Engineer: The target is a YlbF family regulator from Sharpea: MRKILARWSKSRLRILRHGHLKVSRLPNTKEIALKLNQALLAEEAVKAFQHYEALIKEHKELAQSEKQIKLLQQDLLQAKVHDDDNYESLNKQYHEAYEAFTNHPLVVNYLQLKEEVNDLLLEVEAIINNGLAIDIDL

The starting nanobody, numbered sequentially, is: EVQLVESGGGQVETGGSLRLSCQASGSTDSIEMMAWFRQRPGKEREFVATILDPIGYPTYGSSVKGRFTISRDNAKSTVYLQMNSLKPEDTAVYYCYALSKDDESWGQGTQVTVSS

Structure prediction before any mutation:
Amino acid sequence: MRKILARWSKSRLRILRHGHLKVSRLPNTKEIALKLNQALLAEEAVKAFQHYEALIKEHKELAQSEKQIKLLQQDLLQAKVHDDDNYESLNKQYHEAYEAFTNHPLVVNYLQLKEEVNDLLLEVEAIINNGLAIDIDL
Amino acid sequence: EVQLVESGGGQVETGGSLRLSCQASGSTDSIEMMAWFRQRPGKEREFVATILDPIGYPTYGSSVKGRFTISRDNAKSTVYLQMNSLKPEDTAVYYCYALSKDDESWGQGTQVTVSS
């Protein structure tokens, strides 16, 4: 995205500069992009996503559960490598811990809002790409 | 420290509506989010809807989006779940949930039964 815009703008600016025009950068485009970013940060979904992220970071029980899942994963890998008889028991413990973590109310909502924010960003990208569409046979 | 009492469950025909209530008591000023979960027969508990404090932002599970609406009263101590266009698949025990810092509270559950 950014490289395409910069390349296209650079090509157009070279043509204009042949007539001795001074061009150093594209401050209008940068200013509009910063205003877009500020508008995105003002969206209620983005604010909610940031709030859930803060709640998860401060949630001690979830942090401990995540550490436990990582340790179980390491133990499961070692049991697999060494053909350990307790592999199935570790695999069950790992999956139960993983399901409990991903079904925790904070985690469920964080992941759902992350998807909503990503969808918002993809919509913005699609609008920009549609406006820059050049008739190219693919 | 937070106690949750659900009400409003019952039996309804397919296409019908029900309104669930969850009243919180105790240290309600410390509640950061309230949610509804449900457990269908033979299934694990699943997410239904959440309302995030203090923002008031609602989120919904994909199977109920557009049919269910979560809301709360002005004092933020009671949360409602308006369930419209009910289907037999919505038959479950519905649980209220509240998060206060690291303190989690669950209600006892209320049965919703949707007949064909």

Analyst: All structures here are modelled, so every effect on binding is a prediction, not a measurement.

Engineer: What does Thr59→Tyr/Asp102→Ser do to the nanobody?

Analyst: Predicted affinity falls sharply, and no reliable pose emerges. In the baseline, CDR2's Thr59 hydrogen-bonds to target Asn109 and touches target Leu113, while CDR3's Asp102 bonds to the backbone of target Lys60. Tyrosine may crowd the helix, but either substitution could be responsible.

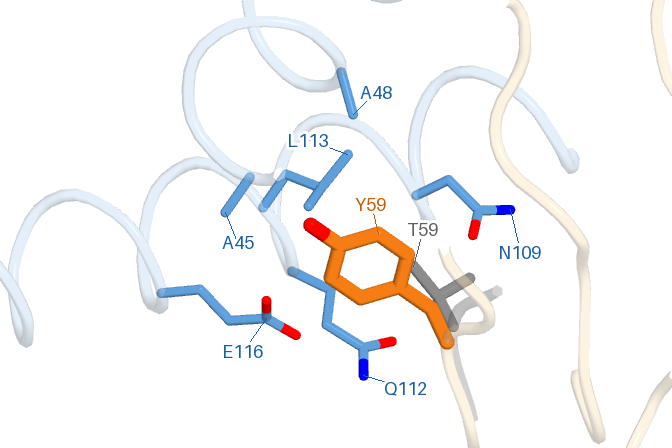
Thr59→Tyr, overlaid on the baseline pose near target Asn109 and Leu113, with the old side chain gray, the new orange and target residues blue. Dashes in these pictures mark polar contacts in a single prediction; the text counts only contacts that most of the models share.

Engineer: And Tyr57→His/Glu104→Leu?

Analyst: Predicted binding is much weaker, with placement uncertain. CDR2's Tyr57 ordinarily lies against target Glu44, Ala45, Ala48 and Leu113 and hydrogen-bonds to target Glu116, a span histidine probably cannot cover. Leucine also cannot keep the hydrogen bond from CDR3's Glu104 to target His104.

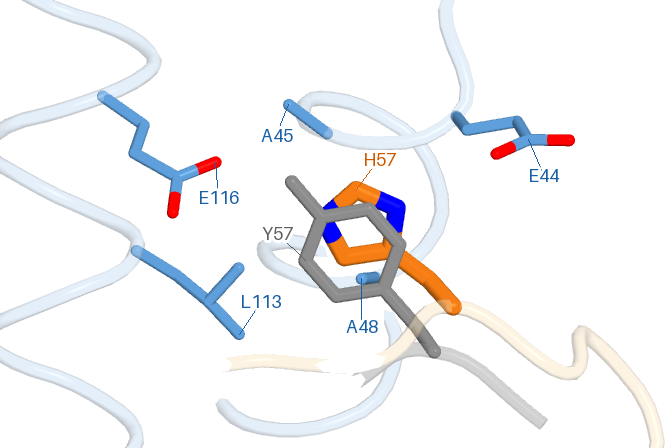
Tyr57→His beside target Ala48, Leu113 and Glu116.

Engineer: How about Thr50→Tyr/Tyr57→Ile, both in CDR2?

Analyst: The mutant ranks far lower and lacks a dependable pose. Thr50 normally sits against target Asn109 and hydrogen-bonds to it, where a ring may fit badly. Isoleucine lacks Tyr57's hydroxyl for target Glu116.

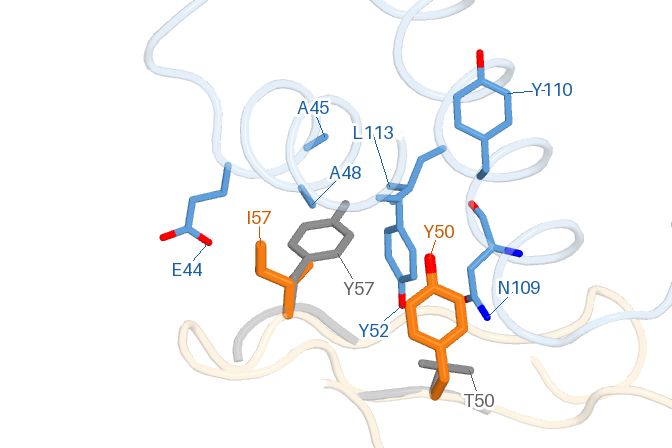
Thr50→Tyr/Tyr57→Ile, overlaid on the baseline pose near target Ala48, Asn109 and Leu113.

Engineer: What about Leu99→Thr/Glu104→Asn in CDR3?

Analyst: The modelled interface deteriorates badly, leaving the new contacts unknown. Leu99 rests on target Leu106, and threonine offers less hydrophobic surface. Asparagine removes a negative charge near target Glu61, but any benefit is hidden.

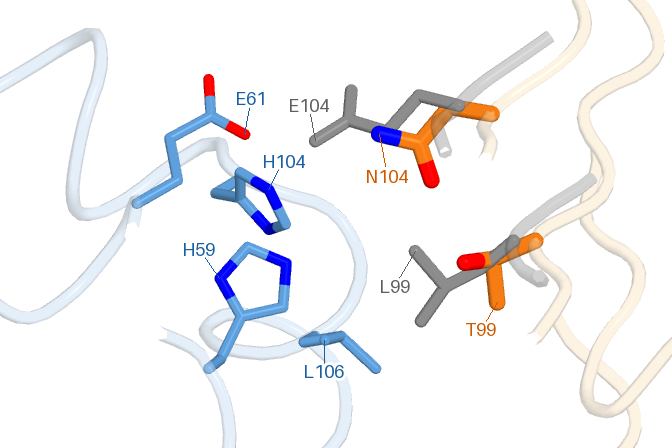
Leu99→Thr/Glu104→Asn near target Glu61, His104 and Leu106.

Engineer: Take Asp53→Asn in CDR2 with Lys101→Gly/Asp102→Glu/Glu104→Asp in CDR3.

Analyst: Predicted affinity is about unchanged, so the baseline stays. Asn53 keeps a backbone hydrogen bond to target His51, Glu102 still bonds to target Lys60's backbone, and Asp104 to target His104. Glycine gives up only a glancing contact with target His59, and binder Ile55 leaves target His51. The chemistry seems largely conserved.

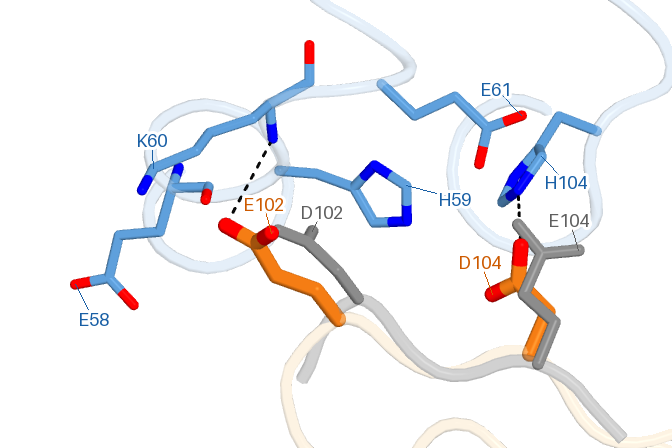
Asp102→Glu/Glu104→Asp beside target Lys60, Glu61 and His104.

Engineer: How does Thr50→Asp/Tyr57→Leu fare?

Analyst: It is far inferior by the score, without a trustworthy pose. Leucine cannot reproduce Tyr57's bond to target Glu116, and aspartate may bury a charge against target Asn109.

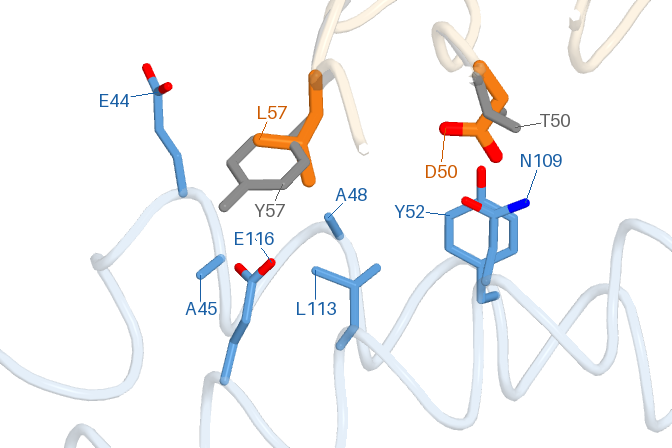
Thr50→Asp/Tyr57→Leu, overlaid on the baseline pose near target Asn109, Leu113 and Glu116.

Engineer: And Tyr97→Trp/Leu99→Asp in CDR3?

Analyst: Predicted affinity drops steeply, and docking becomes uncertain. The original residues cover target Pro105 and Leu106, respectively. That nonpolar patch probably suits aspartate poorly, and tryptophan may be too large.

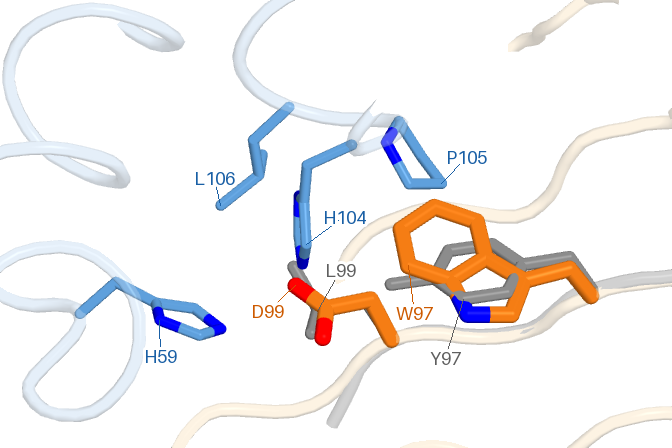
Tyr97→Trp/Leu99→Asp, overlaid on the baseline pose near target Pro105 and Leu106.

Engineer: What comes of Thr50→Val/Thr59→Glu/Leu99→Thr/Lys101→Thr?

Analyst: This mutant ranks far lower, with no settled pose. It removes the threonine hydroxyls that bond to target Asn109 and shortens the side chain on target Leu106. Glu59 might also repel target Glu116, though these effects cannot be separated.

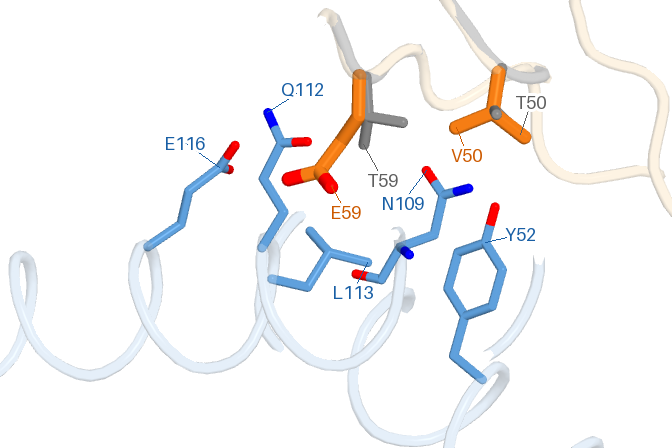
Thr50→Val/Thr59→Glu, overlaid on the baseline pose near target Asn109, Gln112 and Glu116.

Engineer: Consider Leu52→Phe/Asp53→Tyr/Tyr97→Leu/Leu99→Ile.

Analyst: Predicted binding is far weaker, and the arrangement is unresolved. CDR2's Leu52 normally nestles among target Ala48, His51 and Tyr52, perhaps too snugly for phenylalanine. The side chains covering target Pro105 and Leu106 change shape too.

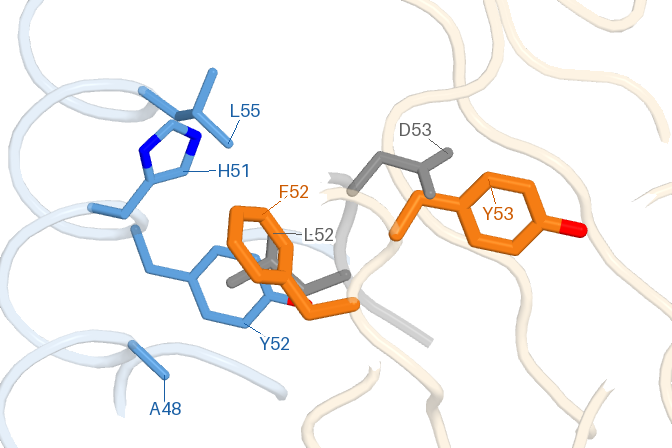
Leu52→Phe/Asp53→Tyr beside target Ala48, His51 and Tyr52.

Engineer: What about Met33→Thr/Thr50→Tyr/Asp53→Leu/Thr59→Tyr?

Analyst: The modelled interface deteriorates severely, with no credible placement. Rings replace the small threonines at target Asn109, plausibly crowding it, while CDR1's Met33, which touches target Leu106, gives way to a shorter residue.

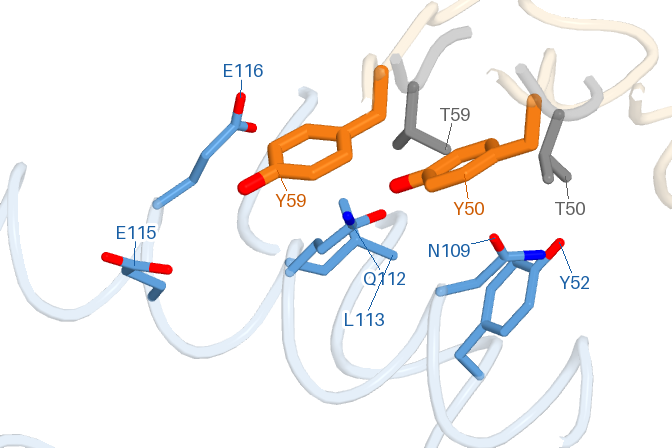
Thr50→Tyr/Thr59→Tyr near target Tyr52, Asn109 and Gln112.

Engineer: And Ile55→Leu in CDR2 with Leu99→Tyr/Asp102→Gly/Glu104→Asp?

Analyst: Predicted affinity rises, and this becomes the baseline. Tyr99 keeps target Leu106 and also reaches target Leu55 and His59. Binder Leu55 stays on target Lys47 but trades target His51 for Ala48, while Asp104 keeps its bond to target His104. Gly102 loses the bond to target Lys60, and Thr59 exchanges its bond to target Asn109 for packing on target Gln112, so neither bond looks essential. The ring's wider coverage may explain the gain, but it is not isolated.

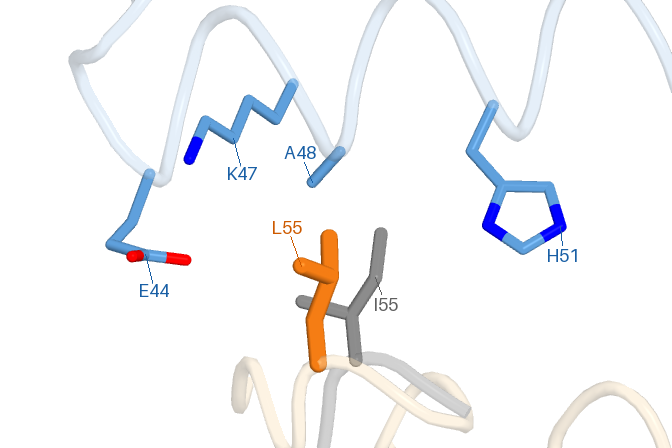
Ile55→Leu beside target Lys47, Ala48 and His51.

Engineer: From there, what does Leu52→Ser/Tyr97→Arg do?

Analyst: It ranks far lower, and the pose is unreliable. Serine probably leaves a gap among target Ala48, His51 and Tyr52, while arginine replaces the ring on target Pro105 with a flexible, charged chain.

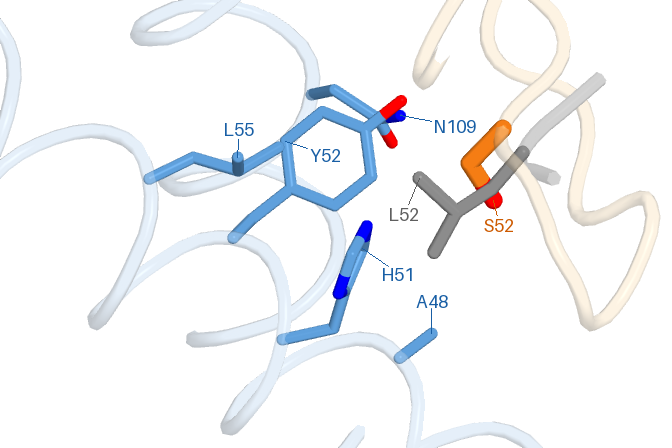
Leu52→Ser beside target Ala48, His51 and Tyr52.

Engineer: How about Thr50→Tyr/Leu55→Phe?

Analyst: Predicted binding weakens greatly, with no convincing pose. Phenylalanine may fit less well than leucine against target Lys47 and Ala48. However, Tyr50, facing target Asn109, has appeared only in much weaker mutants and could be the cause.

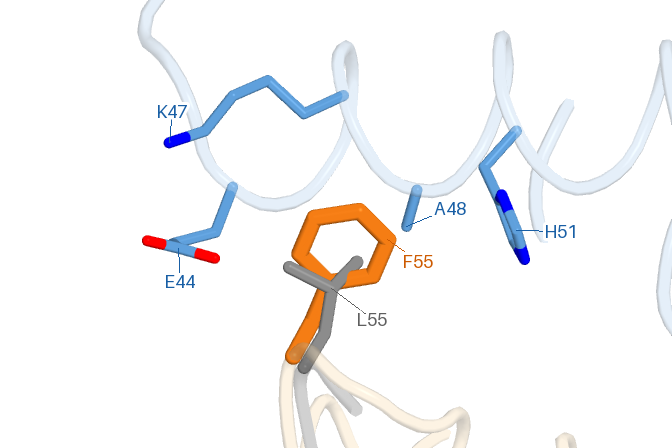
Leu55→Phe near target Glu44, Lys47 and Ala48.

Engineer: And Thr50→Gln/Tyr99→Phe?

Analyst: The two designs rank about level, so the baseline is kept. Gln50 still touches target Asn109 but hydrogen-bonds to target Tyr52 instead, and Thr59 regains its bond to target Asn109. Phe99 keeps the tyrosine's packing and adds target Glu58, while binder Gly102 and Asp103 meet target Lys60. This suggests that position 50 accepts a longer polar chain, and that the ring at 99 matters more than its hydroxyl.

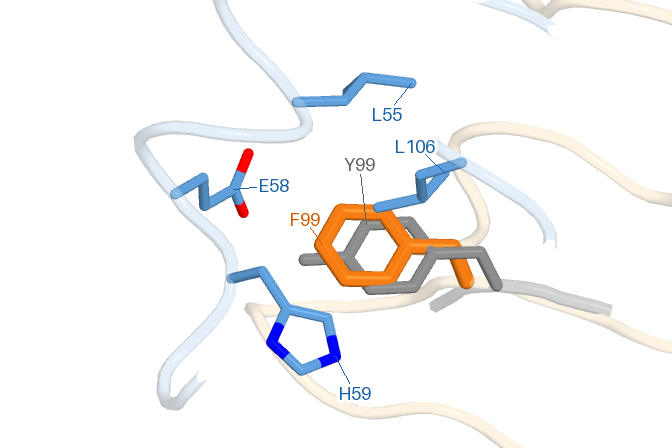
Tyr99→Phe among target Leu55, Glu58, His59 and Leu106.

Engineer: What happens with Thr50→Met/Leu52→Tyr?

Analyst: The mutant is far inferior by the score and cannot be placed reliably. Methionine lacks the polar groups that threonine or glutamine offers near target Asn109, and tyrosine may overfill leucine's niche at target Ala48 and His51.

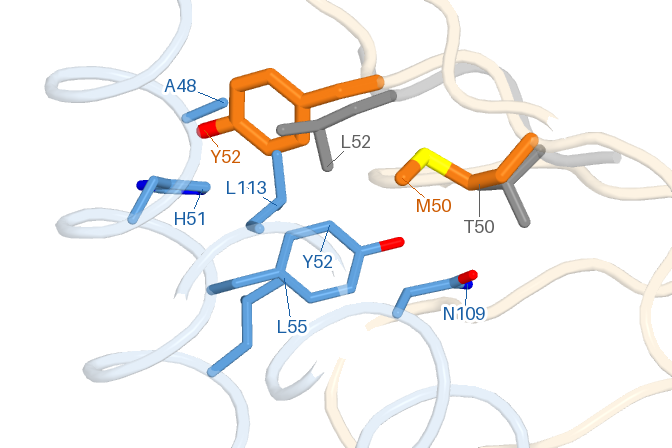
Thr50→Met/Leu52→Tyr near target Ala48, His51, Tyr52 and Asn109.

Engineer: What about Asp53→Ile in CDR2 with Asp103→Lys in CDR3?

Analyst: Predicted binding is stronger, and both substitutions carry forward. Asp53 only grazed target His51 in the baseline, Asp103 had no lasting contact, and neither replacement has one. Binder Pro54 now packs against target His51. A loop adjustment or reduced negative charge near an acidic surface might help, but the contacts do not settle it.

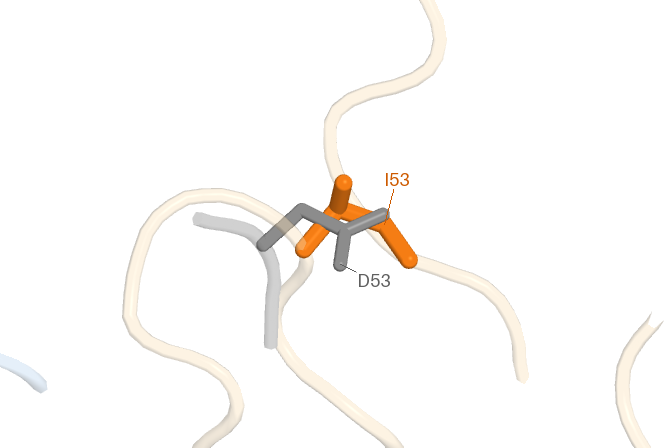
Asp53→Ile, with no target residue close enough to show.

Engineer: And Met34→Val in CDR1 with Pro58→Leu in CDR2?

Analyst: The modelled interface improves, making this the baseline. Neither position holds a steady contact with the target before or after, so contacts cannot explain the gain. The substitutions might reposition their neighbors, binder Met33 and Tyr57.

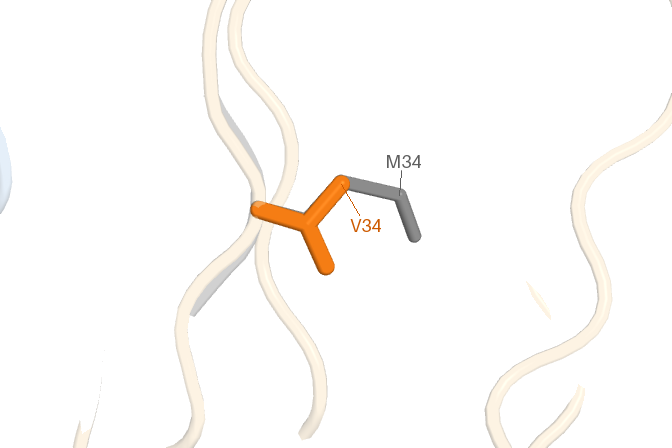
Met34→Val, with no target residue near enough to draw.

Engineer: How does Tyr97→Val/Asp104→Gln compare?

Analyst: Predicted affinity falls a long way. Val97 still touches target Pro105, though with a smaller side chain. Gln104 keeps the bond to target His104 and touches target Pro105, but loses aspartate's bond and packing with target His59. Binder Glu32 and Pro54 also lose their contacts with target His51. Removing the charge near target Glu61 apparently does not compensate.

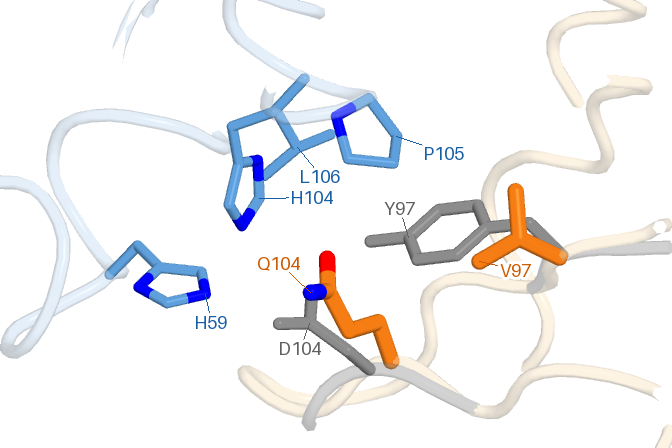
Tyr97→Val/Asp104→Gln beside target His59, His104 and Pro105.

Engineer: Which design is best overall?

Analyst: The one carrying Met34→Val/Asp53→Ile/Ile55→Leu/Pro58→Leu/Leu99→Tyr/Asp102→Gly/Asp103→Lys/Glu104→Asp. It ranks far above the start, with a confidently modelled interface.

Its sequence is: EVQLVESGGGQVETGGSLRLSCQASGSTDSIEMVAWFRQRPGKEREFVATILIPLGYLTYGSSVKGRFTISRDNAKSTVYLQMNSLKPEDTAVYYCYAYSKGKDSWGQGTQVTVSS

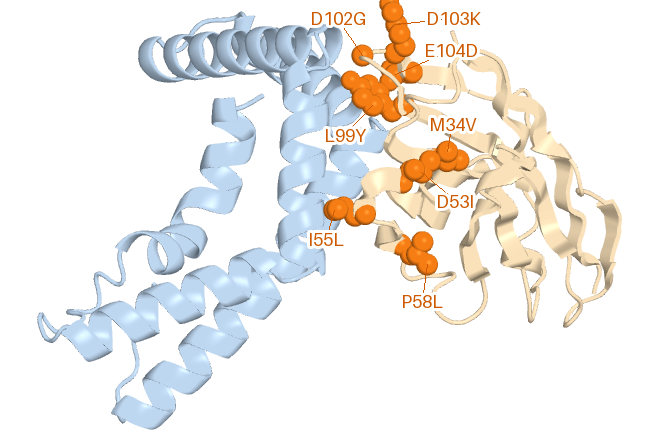
The final complex, with the target pale blue, the binder pale orange and side chains that differ from the start as orange spheres.

Engineer: What does this target want from a binder?

Analyst: The predictions favor nonpolar coverage of its helices, edged with hydrogen bonds. In CDR2, that means Leu52 among target Ala48, His51 and Tyr52, an aliphatic residue at 55 against target Lys47, and Tyr57 spanning target Ala48 and Leu113 while bonding to target Glu116. Position 50 suits a neutral polar residue, threonine or glutamine, at target Asn109, with a small Thr59 beside target Gln112.

In CDR3, they favor Tyr97 on target Pro105, tyrosine or phenylalanine at 99 across target Leu55, His59 and Leu106, and Asp104 bonding to target His59 and His104. CDR1's Glu32 bonds to target His51 and Met33 covers target Leu106, while framework Phe37, Phe47 and Trp106 pack along the stretch from target Pro105 to Asn109.

They disfavor replacing binder Leu52, Tyr57 or Tyr97, putting rings at 50 or 59, and placing small polar residues at 99. Since every mutant combines substitutions, each of these preferences remains an inference.